The target is a probable TetR-family transcriptional regulator from Flavobacterium.

Target sequence: MKTKVSSRQQEIIEISGKILLEKGIKGLTTKALAAEMNFSESAIYRHFPSKEAILELLLNELYFSMSERLHALVNQDLHAKTNLELLFDSQFTFFSKNPHFVIAILSEGLIDESPSIQTIMLQLIQMKTGIIRQIIERGKAKNEINITIETDALIHIVISTFRMQMFKWKLAHFEFNNVEEGNKIMKTVLQLIEIKK

Starting nanobody, numbered sequentially along the chain: QWQLVESGGGLVQAGGSLRLSCTASGFTFSIPQMGWYRQTAGNEREWVAFIYSSGLALYADSVKGRFTISRDNAKNTVYLQMNSLKPEDTAVYYCAAVAISRSNPFTIKTYWGQGTPVTVSS

Predicted structure:
């Protein structure tokens, strides 16, 4: 899938990320964006009349970049546990370099207020779920994952583990090594679902 | 029951213009995303443009600068102004509406129109 954003939209994505890190979700406004870009508010408002529109753009960029990156990581020659470990290592690594997206996806108040943001969030979840399902179902077919545990339950467990880890990292102001700590907990979870001999 | 009714398709010469519209009716909930896909024979449906209820519009590279999507939220109607049409724009154009599923609020559902054919002659 090709990039869906203009070079102007890409610039807005980058500046919005800076604002999120410095001022949080409440600081992300068309006024703040205009000030950072040295544009008039009317120039920004024409394309982004609200915080909702800015978040829609950010979350769409996250969706397409994550989709491309995660689909490239599916490898049918790997043990399913190893493939999942690589997928989640890639996720922890990406968000460690891009913590502003953690702020965006954990903005619970705005999610509750916007059916549009809720829809994009569900699109993100469904994309990740589909990729993880593919790996888990392959692992079950190859006797690498415990067949007695329902696939949807396994997906819920691994996604919830990841999300809780992101939440703790955000509460700690991104101040610990989340790649190391996140991979540690995910490796433990994946050991629990692996077939034991 | 819900409906997505497309109009505005037809035959046009290369370089010409068409304006597609799609009206959503019978939805008892908001529709945060609406847009257009197109399909040529033997190929998968191709995304063309999306517009959010906020007014944010996104376009496929192949149509950027030539097509403009707009939305009238009061009428639940989305429009696609297609200018500088090329023969490769020949396709069946499908209206799409995307919203959270009423039967399962943890999933999304895409609602499709029946399609409106567009033919661009050389």
């Amino acid at each position: 899938m090709k990039t869906k954003v203009s070079s102007r939209q890409q610039e807005i994505i980058e500046i919005s990320g800076k604002i999120l890190l410095e001022k949080g979700i409440k600081g992300l406004t068309t006024k703040a964006l205009a000030a950072e870009m040295n544009f008039s508010e009317s120039a920004i408002y024409r394309h982004f009349p609200s915080k909702e529109a800015i978040l829609e753009l950010l979350l769409n960029e996250l969706y397409f970049s994550m989709s491309e990156r995660l689909h490239a990581l599916v490898n049918q020659d790997l043990h399913a546990k190893t493939n999942l470990e690589l997928l989640f290592d890639s996720q922890f690594t990406f968000f460690s370099k891009n913590p502003h997206f953690v702020i965006a996806i954990l903005s619970e108040g705005l999610i509750d207020e916007s059916p549009s943001i809720q829809t994009i969030m569900l699109q993100l979840i469904q994309m990740k779920t589909g990729i993880i399902r593919q790996i888990i179902e392959r692992g079950k077919a190859k006797n690498e994952i415990n067949i007695t545990i329902e696939t949807d339950a396994l997906i819920h467990i691994v996604i919830s583990t990841f999300r809780m880890q992101m939440f703790k990292w955000k509460l700690a102001h991104f101040e610990f090594n989340n790649v190391e700590e996140g991979n540690k907990i995910m490796k433990t979870v994946l050991q629990l679902i692996e077939i034991k001999k | 029951q819900w409906q997505l009714v497309e109009s505005g398709g037809g035959l046009v010469q290369a370089g010409g213009s068409l304006r597609l519209s799609c009206t959503a009716s019978g939805f008892t909930f908001s529709i945060p995303q609406m847009g257009w896909y197109r399909q040529t024979a033997g190929n998968e449906r191709e995304w063309v443009a999306f517009i959010y209820s906020s007014g944010l519009a996104l376009y496929a590279d192949s149509v950027k600068g030539r097509f403009t999507i707009s939305r009238d939220n009061a009428k639940n109607t989305v429009y696609l102004q297609m200018n500088s049409l090329k023969p490769e724009d020949t396709a069946v154009y499908y209206c799409a509406a995307v919203a959270i599923s009423r039967s399962n609020p943890f999933t999304i559902k895409t609602y499709w129109g029946q399609g409106t054919p567009v033919t661009v002659s050389s």

All structures and binding effects described here are computed predictions, not measurements.

Problem: The binder's Phe50, in CDR2, has no stable target contact, while its Ile108, in CDR3, rests against target Thr119, Leu122, Gln123 and Gln126. What do p.Phe50Met and p.Ile108Val do together?

Solution: The modelled interface improves, and this variant becomes the incumbent, the design on which further mutations are made. Met50 also lacks a stable contact. Val108 keeps the packing on target Thr119, Leu122 and Gln123 and makes a backbone hydrogen bond to Gln126, while binder Ile100 reaches Thr119. A smaller side chain may let CDR3 settle closer, but neither mutation can be credited alone.

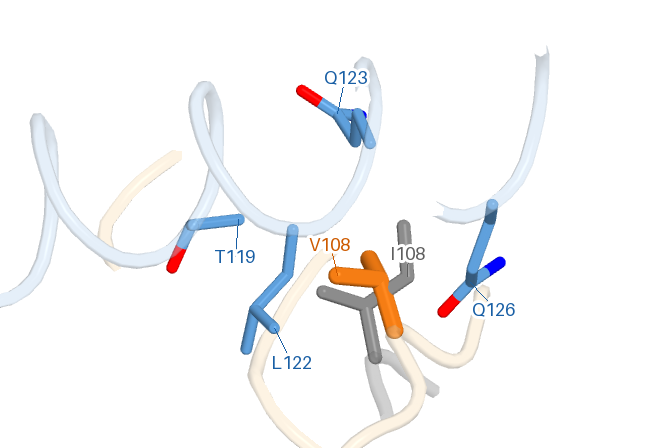
The p.Ile108Val site, with the old side chain gray, the new one orange, and target Thr119, Leu122, Gln123 and Gln126 blue. Dashes in these pictures mark polar contacts in a single prediction; a bond that most other predictions lack is treated as absent in the text.

Problem: Pro105, in CDR3, only grazes target Leu122. How does p.Pro105Leu fare?

Solution: Computed binding is essentially unchanged, and the incumbent stays. Leucine grazes the same residue, so the position probably lies too far out for a larger hydrophobic group to matter.

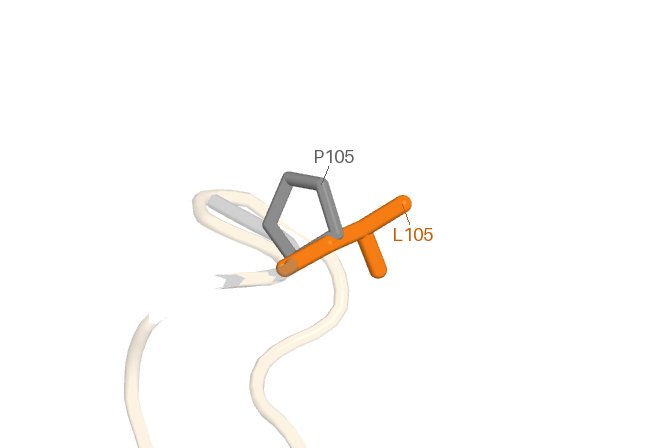
The p.Pro105Leu site, with no target residue near enough to draw.

Problem: Binder Val108 lies against target Thr119, Leu122 and Gln123, with a backbone hydrogen bond to Gln126. What follows from p.Val108Leu?

Solution: The variant scores far below the incumbent and is dropped. Leucine touches the same residues without the hydrogen bond, and binder Gln33 gains target Thr119, but binder Ile100 loses Gln118 and Thr119. The longer side chain may push CDR3 out of position on this helix.

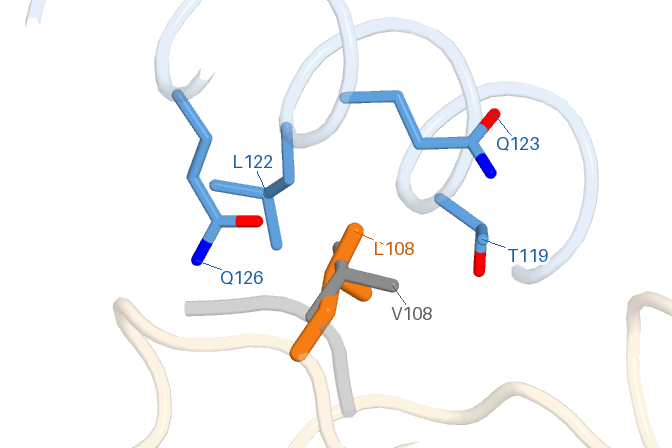
The p.Val108Leu site beside target Thr119, Leu122, Gln123 and Gln126.

Problem: Leu58, in CDR2, leans on target Asn60. What happens with p.Leu58Gly?

Solution: Computed binding goes down, so leucine stays. Glycine holds no lasting target contact, which suggests that this position needs a side chain to cover the target surface.

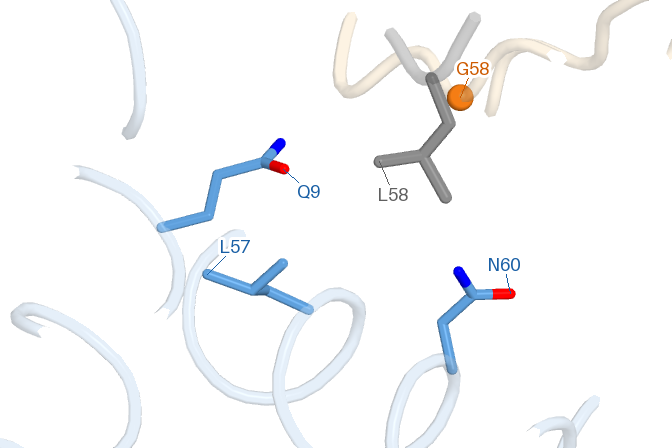
The p.Leu58Gly site with target Gln9, Leu57 and Asn60.

Problem: Tyr52, in CDR2, contacts target Glu56 and Ile120 and hydrogen-bonds to Asn60. What is the effect of p.Tyr52Trp?

Solution: This variant scores above the incumbent and replaces it. Tryptophan keeps the hydrogen bond and packs against target Asn60, Ser116, Thr119 and Ile120. Binder Trp47 and Met50 now reach target Phe64, and Trp47 trades target Thr3 for Lys4. Binder Gln33 loses its hydrogen bond to target Gln123, and binder Ser54 leaves target Ala53. The broader ring probably spans the neighbouring target helices more fully.

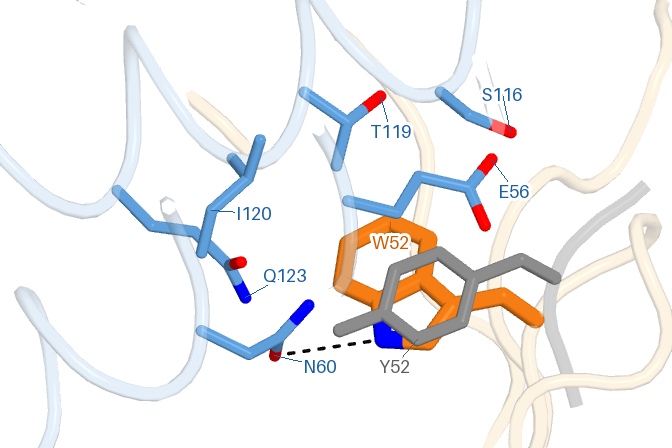
The p.Tyr52Trp site among target Glu56, Asn60, Ser116, Thr119 and Ile120.

Problem: Binder Trp52 now bridges target Asn60, Ser116, Thr119 and Ile120. How does p.Trp52Lys compare?

Solution: The modelled interface deteriorates sharply, and tryptophan is retained. No reliable bound arrangement emerges, so new contacts cannot be assigned. A flexible, charged chain is presumably a poor substitute for a broad ring here.

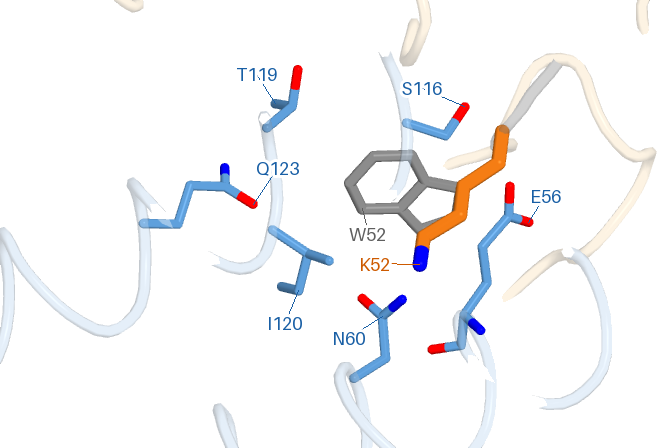
The p.Trp52Lys variant laid onto the incumbent's pose, near target Asn60, Ser116, Thr119 and Ile120.

Problem: Binder Leu58 touches target Asn60, and Phe106, in CDR3, brushes target Leu122 and Gln126. What comes of pairing p.Leu58Ile with p.Phe106Met?

Solution: Computed binding goes down steeply, and neither is kept. Ile58 touches target Phe64 instead of Asn60, and Met106 brushes only Leu122. Binder Gln33 and Ala57 gain hydrogen bonds, but Trp52 loses its bond to target Asn60, and binder Pro32 and Met50 lose packing. Isoleucine's branch near the backbone may disturb CDR2, though the mutations' effects cannot be separated.

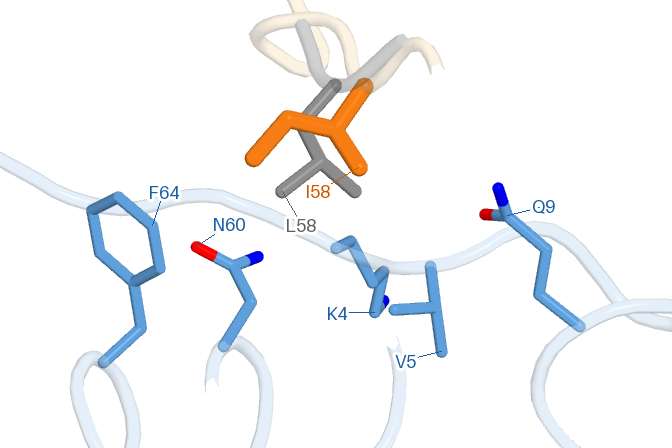
The p.Leu58Ile site with target Lys4, Gln9, Asn60 and Phe64.

Problem: Binder Val108 presents a small hydrophobic group to target Thr119, Leu122 and Gln123. What does p.Val108Gln do?

Solution: It scores well below the incumbent, a large loss, and is discarded. Glutamine hydrogen-bonds to target Gln126 but packs only against Gln123. The polar contact apparently cannot repay the lost packing.

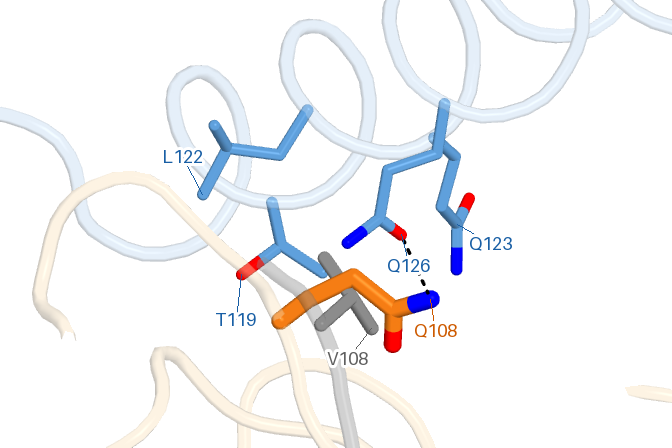
The p.Val108Gln site facing target Thr119, Leu122, Gln123 and Gln126.

Problem: Binder Leu58 still rests on target Asn60. How does the interface respond to p.Leu58Phe?

Solution: Computed binding goes up, and the mutation joins the incumbent. Phenylalanine contacts target Lys4, Asn60 and Phe64. Binder Asp61 forms a salt bridge with target Lys4, and binder Gln33 regains its bond to Gln123, although binder Ser53 loses one to Ser116. The ring likely extends an aromatic cluster around target Phe64 while still covering Asn60.

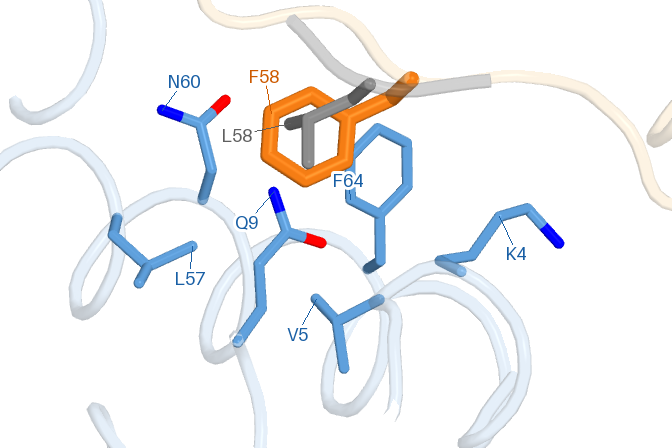
The p.Leu58Phe site with target Lys4, Leu57, Asn60 and Phe64.

Problem: Tyr59, in CDR2, skims target Lys4, while binder Val108 packs against target Thr119, Leu122 and Gln123. What results from p.Tyr59Asp with p.Val108His?

Solution: The modelled interface deteriorates, and the incumbent stands. Asp59 makes a backbone hydrogen bond to target Thr3. His108 adds a hydrogen bond to target Gln126 but loses Thr119. Binder Trp47 and Asp61 shift from target Lys4 toward Thr3, breaking the salt bridge. These losses may outweigh the new bonds, and either mutation could be responsible.

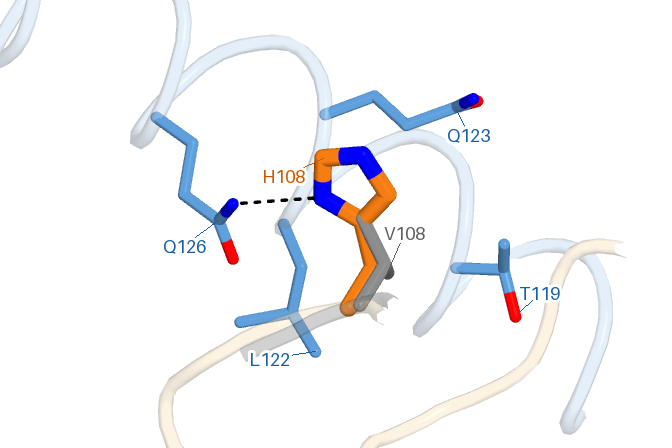
The p.Val108His site beside target Thr119, Leu122, Gln123 and Gln126.

Problem: Binder Trp52 covers target Glu56, Asn60, Ser116, Thr119 and Ile120, and Thr107, in CDR3, lightly touches target Leu122 and Gln126. How do p.Trp52Tyr and p.Thr107Asn fare together?

Solution: The pair scores far below the incumbent and is set aside. Tyr52 keeps the hydrogen bond to target Asn60 but packs only against Glu56 and Ile120, while Asn107 just brushes Gln126. Binder Trp47, Met50 and Phe58 all lose target Phe64. Loss of that cluster plausibly contributes, though this variant isolates neither mutation.

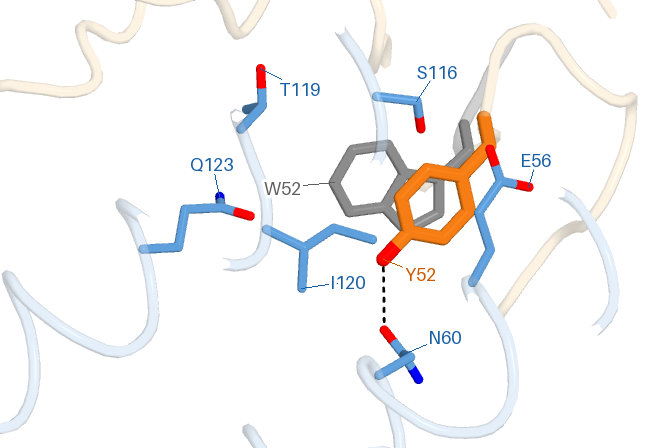
The p.Trp52Tyr site among target Glu56, Asn60, Ser116, Thr119 and Ile120.

Problem: In CDR2, Ser53 scarcely reaches target Ser116, and Ser54 hydrogen-bonds to target Glu56. What do p.Ser53Leu and p.Ser54Arg change?

Solution: The variant scores about level with the incumbent, which remains. Leu53 is just as marginal, and Arg54 exchanges the hydrogen bond for glancing contacts with target Ser50, Glu52 and Glu56. Either that bond matters little, or attraction to the glutamates may compensate.

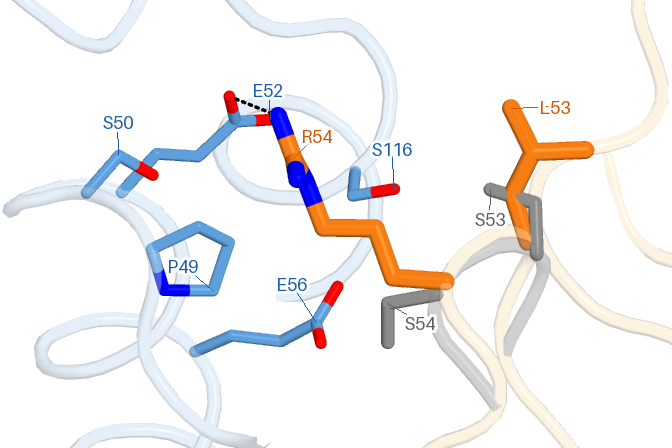
The p.Ser53Leu and p.Ser54Arg sites with target Ser50, Glu52, Glu56 and Ser116.

Problem: Binder Gln33, in CDR1, hydrogen-bonds to target Gln123, and binder Trp52 spans target Asn60 and the helix bearing Ile120. What follows from p.Gln33Ser plus p.Trp52Arg?

Solution: Computed binding goes down drastically, and both are rejected. The complex cannot be modelled with confidence. The resemblance to the lysine variant suggests that a positive charge suits binder position 52 poorly, but losing Gln33 may also contribute.

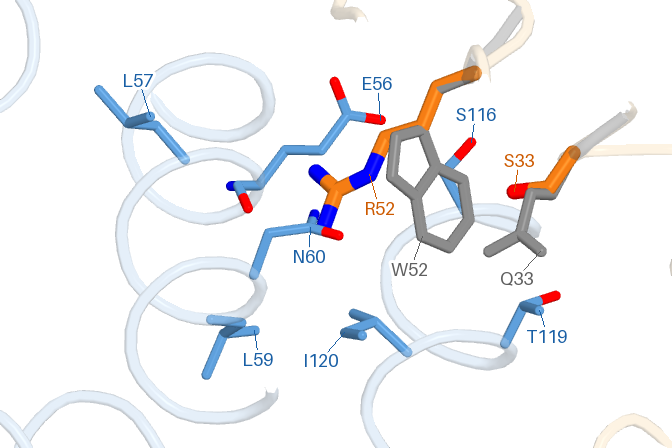
The p.Gln33Ser and p.Trp52Arg variant laid onto the incumbent's pose, near target Glu56, Asn60, Thr119 and Ile120.

Problem: Binder Trp52 touches target Glu56, Asn60, Ser116, Thr119 and Ile120. What does p.Trp52Tyr do alone?

Solution: The modelled interface deteriorates, so tryptophan stays. Tyrosine retains the hydrogen bond to target Asn60 but misses Ser116 and Thr119, and the cluster on target Phe64 again comes apart. The larger ring therefore seems to support its neighbours' packing too. The loss is smaller than with p.Thr107Asn included, implying a cost of that mutation which the contacts do not explain.

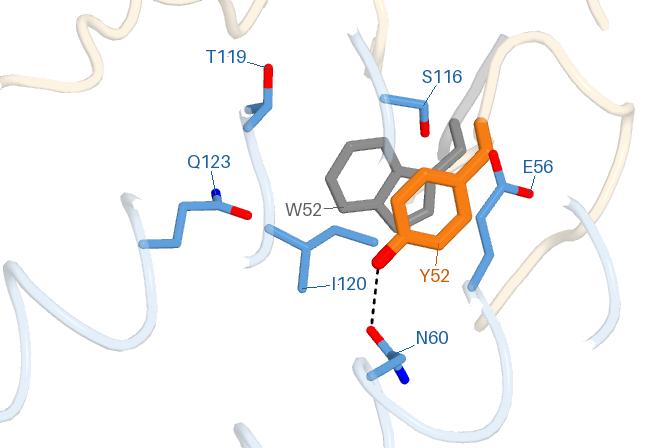
The p.Trp52Tyr site with target Asn60, Ser116, Thr119 and Ile120.

Problem: Binder Leu56, in CDR2, sits against target Glu56 and Leu57. What is the effect of p.Leu56Asp?

Solution: This variant scores far below the incumbent and is not kept. Its placement on the target is too uncertain to show contacts. Aspartate probably both removes hydrophobic packing on target Leu57 and repels target Glu56.

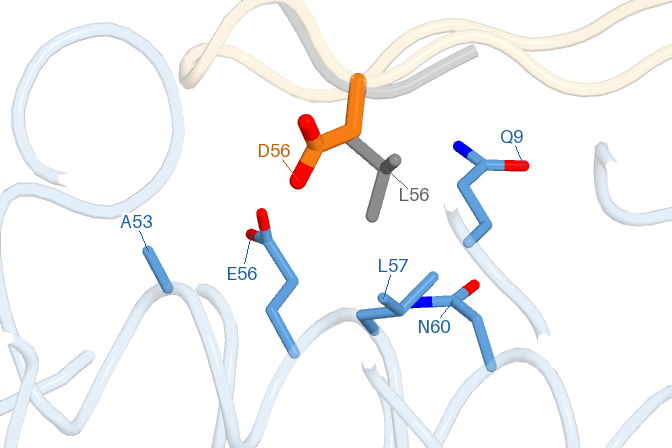
The p.Leu56Asp variant laid onto the incumbent's pose, near target Ala53, Glu56, Leu57 and Asn60.

Problem: In CDR3, Ile100 contacts target Gln118 and Leu122, and Thr107 grazes target Leu122 and Gln126. How do p.Ile100Gln and p.Thr107Tyr perform?

Solution: Computed binding holds roughly steady, and neither is adopted. Gln100 keeps only target Leu122, while Tyr107 settles against Gln126. The loss and gain may cancel, or both positions may be tolerant.

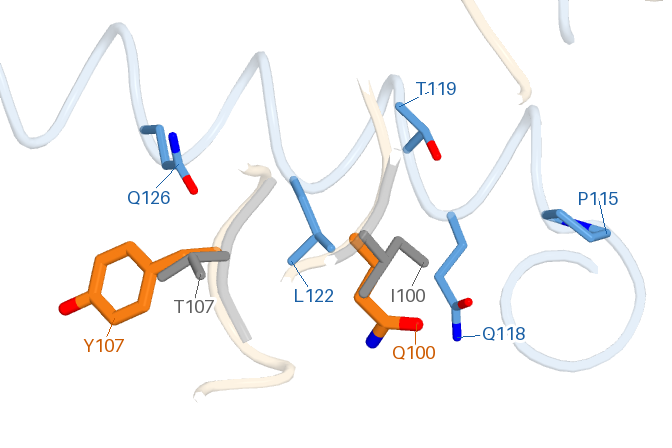
The p.Ile100Gln and p.Thr107Tyr sites with target Gln118, Leu122 and Gln126.

The best design carries p.Phe50Met, p.Tyr52Trp, p.Leu58Phe and p.Ile108Val. It scores far above the start in predicted binding, with a confidently modelled interface.

Final sequence: QWQLVESGGGLVQAGGSLRLSCTASGFTFSIPQMGWYRQTAGNEREWVAMIWSSGLAFYADSVKGRFTISRDNAKNTVYLQMNSLKPEDTAVYYCAAVAISRSNPFTVKTYWGQGTPVTVSS

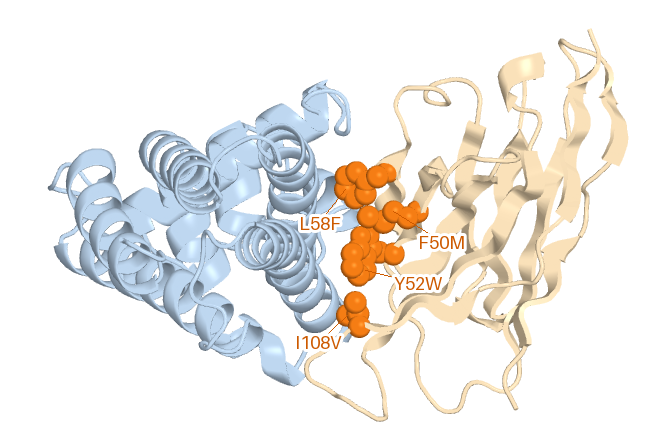
The whole final complex, with the target pale blue, the binder pale orange and side chains that differ from the start as orange spheres.

Against this target, the predictions favor an aromatic CDR2. Tryptophan at binder position 52 hydrogen-bonds to target Asn60 and reaches across to Ser116, Thr119 and Ile120. Phenylalanine at 58 joins binder Trp47 and Met50 around target Phe64, and a hydrophobic leucine at 56 covers target Leu57. In CDR3, they favor a compact valine at 108 against target Thr119, Leu122 and Gln123. Polar links, including binder Asp61 to target Lys4 and binder Gln33 to target Gln123, accompany this packing, while binder positions 53, 54, 100 and 105 appear more permissive.

The predictions disfavor a smaller ring or a positive charge at binder position 52, aspartate at 56, glycine and possibly isoleucine at 58, and longer or polar side chains at 108. They give no support to trading away this packing for extra hydrogen bonds.